Side-chain preferences of a minibinder against a bacterial DUF4258 protein

An arginine projects from a helix of the target, a bacterial DUF4258 domain-containing protein, offering a binder both a long hydrocarbon stem and a positively charged tip. Around it lie prolines, other nonpolar side chains and a second arginine in the adjoining loop.

The target has the sequence: MAANVLDQVRAAAAKKVLYLPHAVRQMSRPSRMISPAEVDAAIAAGELIEDYPEDVRGHSCLLLGSGDSGRPIHVVCAPKPDYLAIITAYIPHPEQWSADFKRRK

The starting design, a helical minibinder of 81 residues, reads: QTEAEFLASNFRYFAEKEGGDMEQLAVIIYNIKKYALELGMTKKEFEKLLRENVPKEIAEKILSYTDKELEKLDDKYFKNQ

Predicted structure:
């Protein structure tokens, strides 16, 4: 039936995942060191927490996943017909997010 | 996990996933390099780590790009806001 954006994200990721340069730079920051494997896990098992249908880069969304150490990881991605674009990834700051990292303060 | 081990695993991952698009792979590695050098890794150390973790032909192709070429490719392929 009609897929929600999370279903579209997972369908696109199954075809190909493309990391935008901004995402690679943010994942590589020493304070983050977010691996592609952690992003893959967030896509496969993470929770959609925000939807951005009007994003200038197309319909995108924010996923909450759990890293290798159990740390919260936020991934912003946009499903395309033939690939999933990873726009950015970061460690949510507890001063900006609720205790479960699902809602903005 | 050390920063070097993190970078090495990323080199292997992206070489496997992006090996058919050398320009995109080179730009990805370039963006990782910028942070590695900021952390105090020398250019020589970065190049050694890359050569150790991807097939020789791929590593040498990546390293054949100049920084000027990589900045042009970065603007071309991954331009956003």
């Amino acid at each position: 039936m009609a897929a929600n954006v999370l279903d579209q994200v997972r369908a696109a990721a199954a075809k190909k995942v493309l990391y935008l340069p901004h995402a690679v730079r943010q994942m590589s920051r020493p304070s983050r060191m977010i691996s592609p494997a952690e992003v893959d896990a967030a896509i496969a098992a993470g929770e959609l927490i925000e939807d951005y249908p009007e994003d200038v880069r197309g319909h995108s969304c924010l996923l909450l996943g759990s890293g290798d150490s159990g740390r919260p990881i936020h991934v912003v991605c946009a499903p395309k017909p033939d690939y999933l674009a990873i726009i950015t990834a970061y460690i949510p700051h507890p001063e900006q997010w609720s205790a479960d990292f699902k809602r903005r303060k | 996990q050390t920063e070097a081990e993190f970078l090495a695993s990323n080199f292997r991952y992206f070489a496997e996933k992006e090996g058919g698009d050398m320009e995109q792979l080179a730009v990805i590695i370039y963006n990782i390099k910028k942070y590695a050098l900021e952390l105090g890794m020398t250019k020589k150390e970065f190049e050694k780590l890359l050569r150790e973790n991807v097939p020789k032909e791929i590593a040498e192709k990546i390293l054949s790009y100049t920084d000027k070429e990589l900045e042009k490719l970065d603007d071309k392929y991954f331009k956003n806001q």

All structures and binding outcomes described here are computed, and none is measured. Each step changes the best design so far and is compared with it.

The first step changes binder phenylalanine 78 to methionine, in the fifth helix. The starting design cannot be placed reliably on the target, so the phenylalanine has no assignable contacts. Carrying methionine, the binder is predicted to attach about as firmly as before. Its placement remains uncertain, and the starting design is retained.

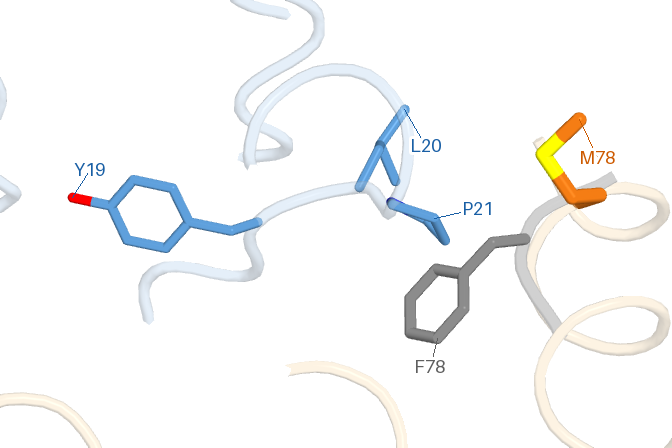
Phenylalanine 78 to methionine, with the old side chain in gray, the new one in orange, and target Tyr19, Leu20 and Pro21 in blue. The close-ups each come from a single predicted structure, whose polar contacts are dashed; the description keeps to bonds found in a majority of the models.

The second step changes tyrosine 35 to glutamate in the binder's second helix, again with no known contacts for the old residue. The result is a large gain in predicted affinity, and the change is kept. The binder now takes a defined position, with Glu35 forming a salt bridge to target Arg25 and resting against target Ser28 and Arg29. A negative charge plausibly suits this arginine-bearing surface better than a neutral ring does.

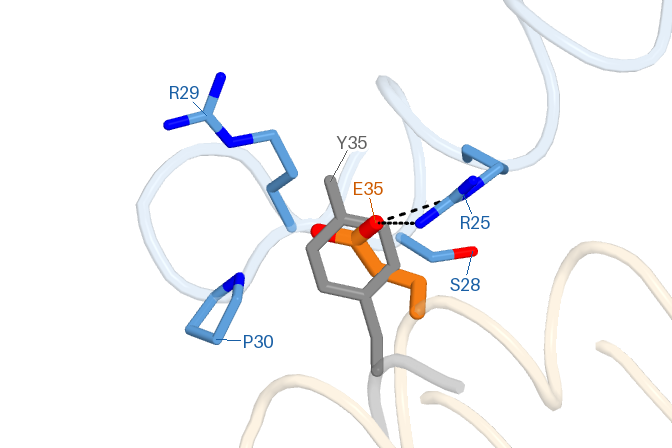
Tyrosine 35 to glutamate, with target Arg25, Ser28, Arg29 and Pro30.

On the same helix, the third step changes asparagine 31 to leucine. The asparagine lies against target Pro21, Val24 and Arg25. Relative to the best design so far, leucine greatly weakens the modelled association and is discarded. The binder no longer has a reliable placement, so contacts cannot explain the loss, although a polar group may be preferred so close to the arginine.

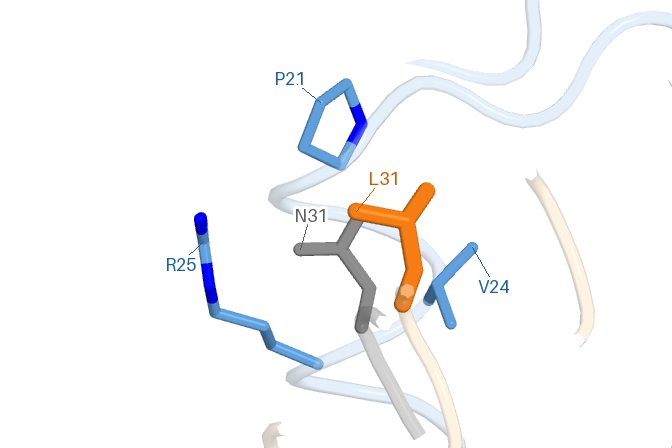
Asparagine 31 to leucine, with target Pro21, Val24 and Arg25.

The fourth step changes leucine 39 to methionine, where the second helix meets Pro30 in a target loop. The change is neutral for predicted binding and is not kept. Methionine touches the same proline, suggesting that these similarly sized nonpolar side chains do much the same job.

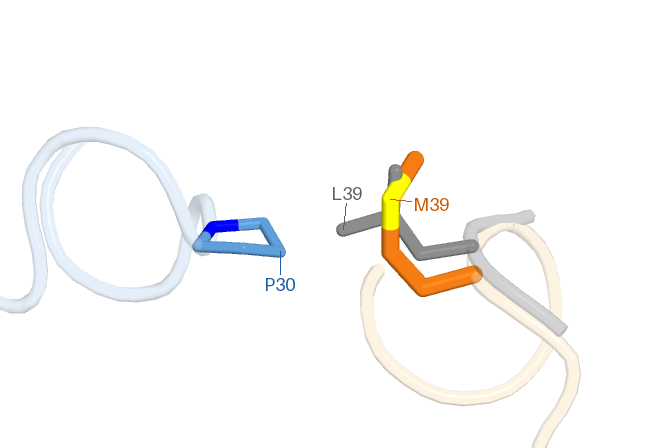
Leucine 39 to methionine, beside target Pro30.

The fifth step changes glutamate 3 to tyrosine in the binder's first helix, where the glutamate also touches target Pro30. This variant is predicted to bind far better and becomes the best design so far. Tyr3 lies against target Pro30 and Met33 and hydrogen bonds to the backbone of target Ser28. Elsewhere, binder Phe6 now reaches that serine, and binder Lys34 reaches target Arg25. Tyrosine probably fits because its ring covers nonpolar loop residues while its hydroxyl finds a polar partner.

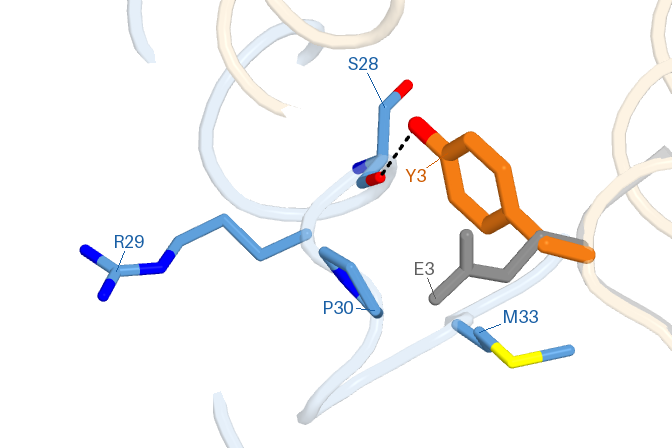
Glutamate 3 to tyrosine, with target Ser28, Arg29, Pro30 and Met33.

The sixth step combines asparagine 10 to glutamine with asparagine 31 to histidine. Binder Asn10, in the first helix, only grazes target Ser35 and Pro36, while Asn31 sits on target Pro21, Val24 and Arg25. With this pair the binder is expected to attach less firmly, and neither change is kept. Gln10 touches target Pro36 and hydrogen bonds to target Ser28, and His31 keeps the old neighbours. However, binder Gln24 loses target Leu18 and binder Asp74 loses target Pro21. The larger side chains may shift the binder, but neither can be blamed alone.

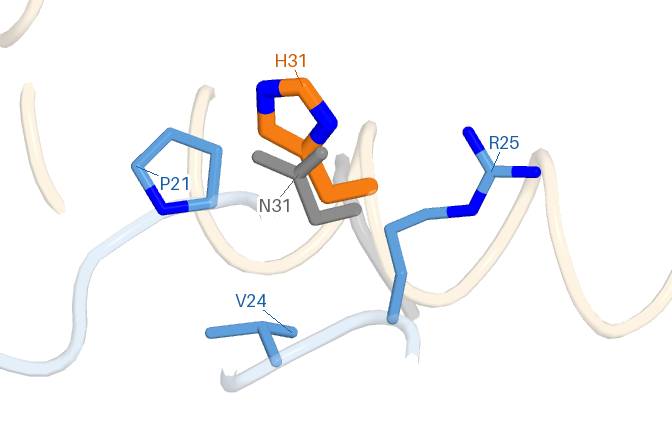
Asparagine 31 to histidine, with target Pro21, Val24 and Arg25.

The seventh step pairs asparagine 10 to histidine with phenylalanine 78 to valine. The old residues make only glancing contact, the former with target Ser35 and Pro36 and the latter with target Pro21. Predicted affinity falls sharply, and the pair is dropped. Each new residue settles more fully against those same partners, so the contacts do not account for the result.

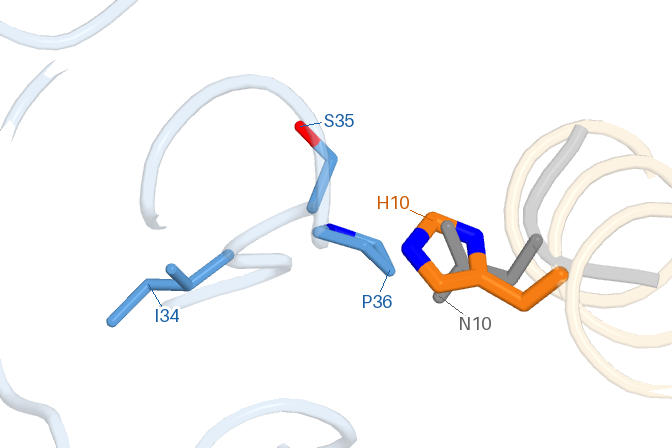
Asparagine 10 to histidine, with target Ile34, Ser35 and Pro36.

The eighth step changes leucine 39 to asparagine, at the contact with target Pro30. Compared with the best design so far, this strengthens the modelled association and is carried forward. Asn39 touches the same proline and gains no new partner. A smaller side chain may sit more comfortably here, though the contacts leave the reason open.

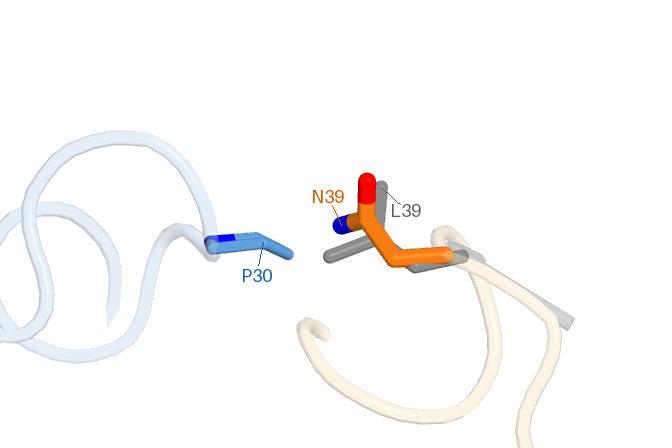
Leucine 39 to asparagine, beside target Pro30.

The ninth step changes tyrosine 13 to tryptophan and asparagine 39 to valine. Binder Tyr13, in the first helix, rests on target Pro36 and hydrogen bonds to target Asp40, while Asn39 meets target Pro30. Together the changes are neutral for predicted binding and are not adopted. Trp13 covers target Pro36, Ala37 and Asp40 without the hydrogen bond, and Val39 stays on its proline. Both may be tolerated, or their effects may cancel.

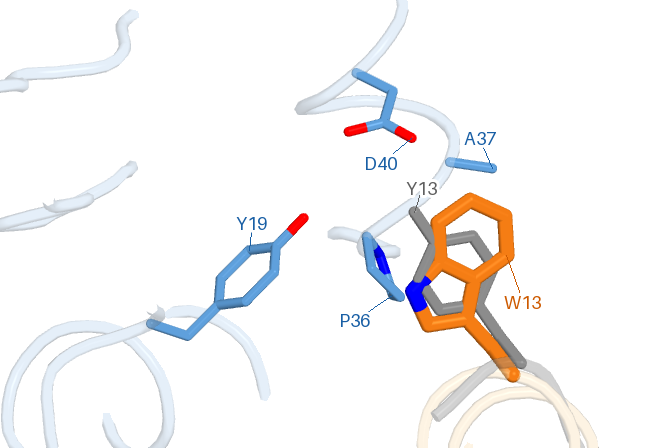
Tyrosine 13 to tryptophan, with target Tyr19, Pro36, Ala37 and Asp40.

The tenth step changes glutamine 24 to isoleucine and glutamine 81 to tryptophan. Binder Gln24, in the second helix, hydrogen bonds to target Lys16 and touches target Leu18; Gln81, at the binder's tail, touches target Leu20. The variant binds better in the model, and both changes are kept. Ile24 only brushes the target's Leu18, whereas Trp81 spreads across target Leu20, Arg57, Ala78, Lys80, Tyr83 and Ala85. Binder Phe78 gains target Leu18 and Leu20, and binder Glu35 settles against target Arg25, although binder Asp74 leaves target Pro21. Greater nonpolar contact around the target's strands may explain the gain, but the credit cannot be divided between the changes.

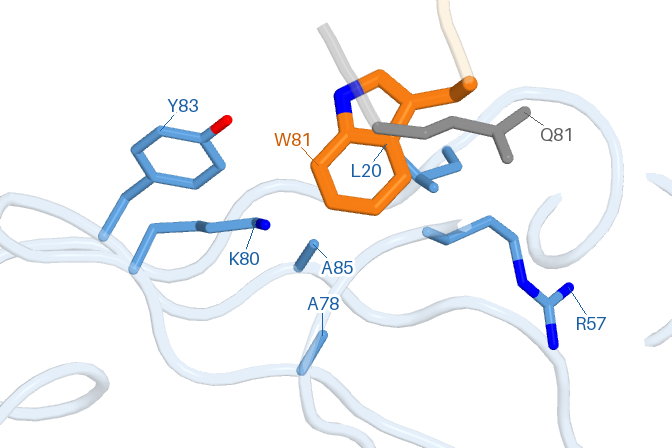
Glutamine 81 to tryptophan, with target Leu20, Arg57, Ala78, Lys80, Tyr83 and Ala85.

The eleventh step changes glutamate 35 to tyrosine. The glutamate by now lies against target Arg25, Ser28 and Arg29 and forms salt bridges with the arginines. Carrying tyrosine, the binder is predicted to attach far less firmly, so glutamate stays. Tyr35 keeps the same neighbours and hydrogen bonds to target Arg29. Target Arg25 gains a hydrogen bond with binder Asn31 but loses its contact with binder Lys34 and its salt bridge with binder Glu38. As the second step also suggests, a neutral ring seems a poor substitute for charge here.

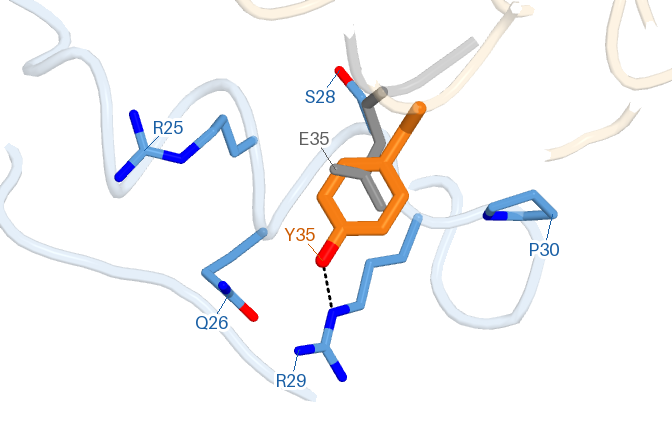
Glutamate 35 to tyrosine, with target Arg25, Gln26, Ser28, Arg29 and Pro30.

The twelfth step joins asparagine 31 to glutamine with glutamate 38 to lysine, both in the second helix. The asparagine contacts target Pro21, Val24 and Arg25, and the glutamate forms a salt bridge with that arginine. Predicted affinity is about level, and the pair is not kept. Gln31 retains the old contacts and adds a hydrogen bond to target Arg25, while Lys38 finds no steady partner. Binder Lys34 and Glu35 also lose hold of that arginine. The new hydrogen bond may compensate, or charge pairing with this particular arginine may matter little.

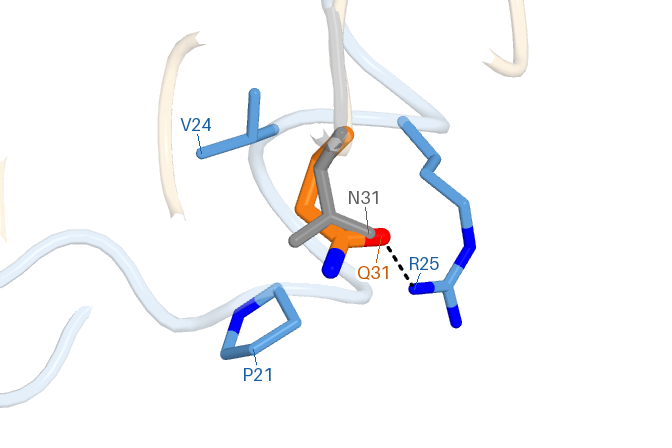
Asparagine 31 to glutamine, with target Pro21, Val24 and Arg25.

The thirteenth step changes tyrosine 13 to lysine, replacing the side chain that meets target Pro36 and Asp40. The modelled association is essentially unaltered, and tyrosine remains. Lys13 lies along target Pro36 and Ala37. Binder Asn10 trades target Pro36 for Ser35 and a hydrogen bond to the backbone of target Ile34, and binder Lys17 reaches target Tyr19. Binder Gln1 and Phe6 lose target Met33 and Ser35, respectively. The first helix appears able to exchange contacts at little net cost.

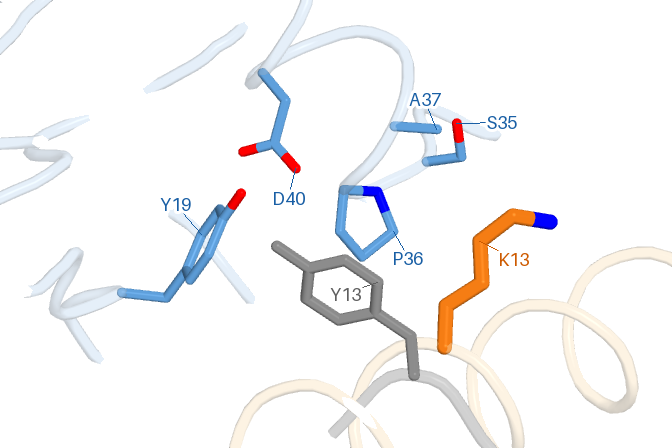
Tyrosine 13 to lysine, with target Tyr19, Ser35, Pro36, Ala37 and Asp40.

The fourteenth step changes lysine 34 to phenylalanine in the second helix. The lysine leans on target Arg25, bringing like charges close together. This change is neutral for predicted binding and is set aside. Phe34 rests on the arginine and binder Asn31 hydrogen bonds to it, but binder Glu35 and Glu38 lose their salt bridges to it. Any relief from repulsion may be offset by this rearrangement.

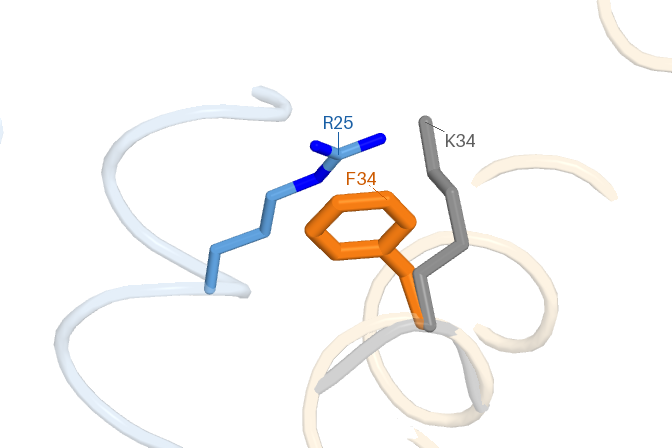
Lysine 34 to phenylalanine, beside target Arg25.

The fifteenth step changes tryptophan 81 to valine, where the ring covers the broad target patch that includes Leu20 and Tyr83. The variant is predicted to bind about as well, and tryptophan is retained. Val81 touches only that leucine and tyrosine, while binder Asp74 regains target Pro21. The wide reach of tryptophan therefore seems unnecessary, and the gain in the tenth step could reflect a modest nonpolar contact here, the change at binder position 24, or both.

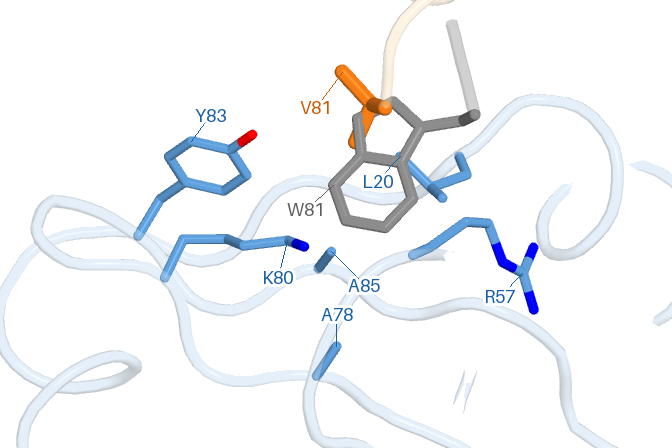
Tryptophan 81 to valine, with target Leu20, Arg57, Ala78, Lys80, Tyr83 and Ala85.

The sixteenth step combines phenylalanine 14 to valine with glutamate 35 to aspartate. Binder Phe14, in the first helix, contacts target Tyr19 and Pro36, while Glu35 engages target Arg25, Ser28 and Arg29. With these changes the binder is expected to attach much less firmly, and both are rejected. Val14 makes no lasting contact, and Asp35 keeps the salt bridge to target Arg25 but no longer reaches Ser28 or Arg29. Binder Gln1 and Lys34 also lose target Met33 and Arg25, respectively. Insufficient reach is a likely cause, at either position or both.

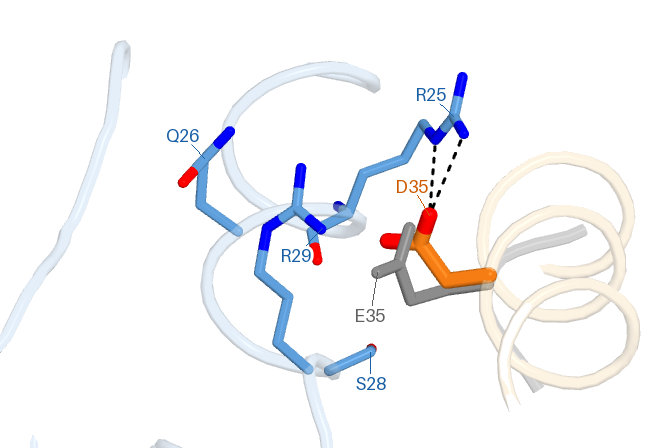
Glutamate 35 to aspartate, with target Arg25, Gln26, Ser28 and Arg29.

The seventeenth step changes phenylalanine 14 to tyrosine, at the contact with target Tyr19 and Pro36. Predicted affinity stays about the same, and phenylalanine is kept. Tyr14 preserves these contacts, and binder Tyr13 gains a hydrogen bond to target Tyr19. The shared aromatic ring probably does the work, with the hydroxyl adding little.

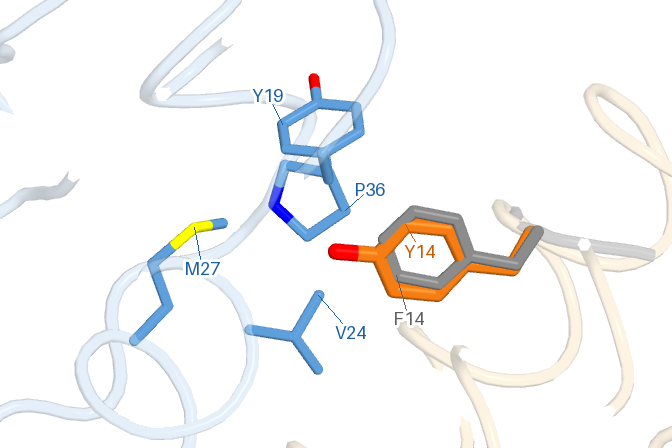
Phenylalanine 14 to tyrosine, with target Tyr19, Val24, Met27 and Pro36.

The best design overall carries glutamate 3 to tyrosine, glutamine 24 to isoleucine, tyrosine 35 to glutamate, leucine 39 to asparagine and glutamine 81 to tryptophan. It is predicted to bind far better than the starting design, and its interface is modelled with confidence.

Its sequence is: QTYAEFLASNFRYFAEKEGGDMEILAVIIYNIKKEALENGMTKKEFEKLLRENVPKEIAEKILSYTDKELEKLDDKYFKNW

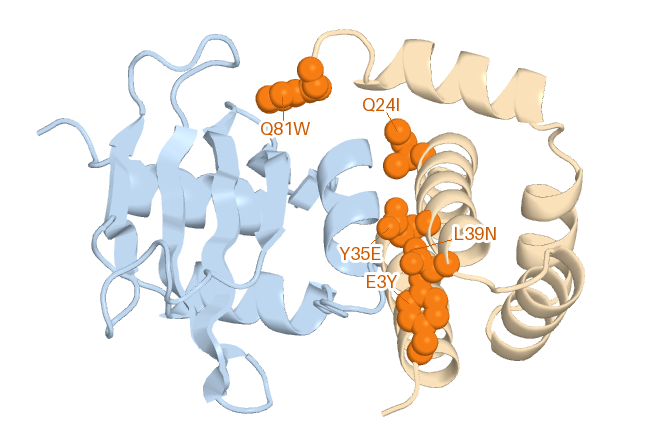
The whole final complex, with the target in pale blue, the binder in pale orange and the side chains that differ from the start as orange spheres.

The predictions favor, above all, glutamate at binder position 35, within reach of target Arg25 and Arg29, and tyrosine at position 3, covering target Pro30 and Met33 while bonding to the backbone of Ser28. They also favor an amide at binder position 31, beside target Pro21, Val24 and Arg25, and a compact residue such as asparagine at position 39. With less certainty, because the evidence rests on paired changes, they support an aromatic ring at binder position 14 and nonpolar residues at positions 24 and 81, with valine serving about as well as tryptophan at the tail. Binder positions 13 and 34 accept quite different side chains. The predictions argue against tyrosine at position 35 and leucine at position 31, and against the binder combinations of Gln10 with His31, His10 with Val78, and Val14 with Asp35.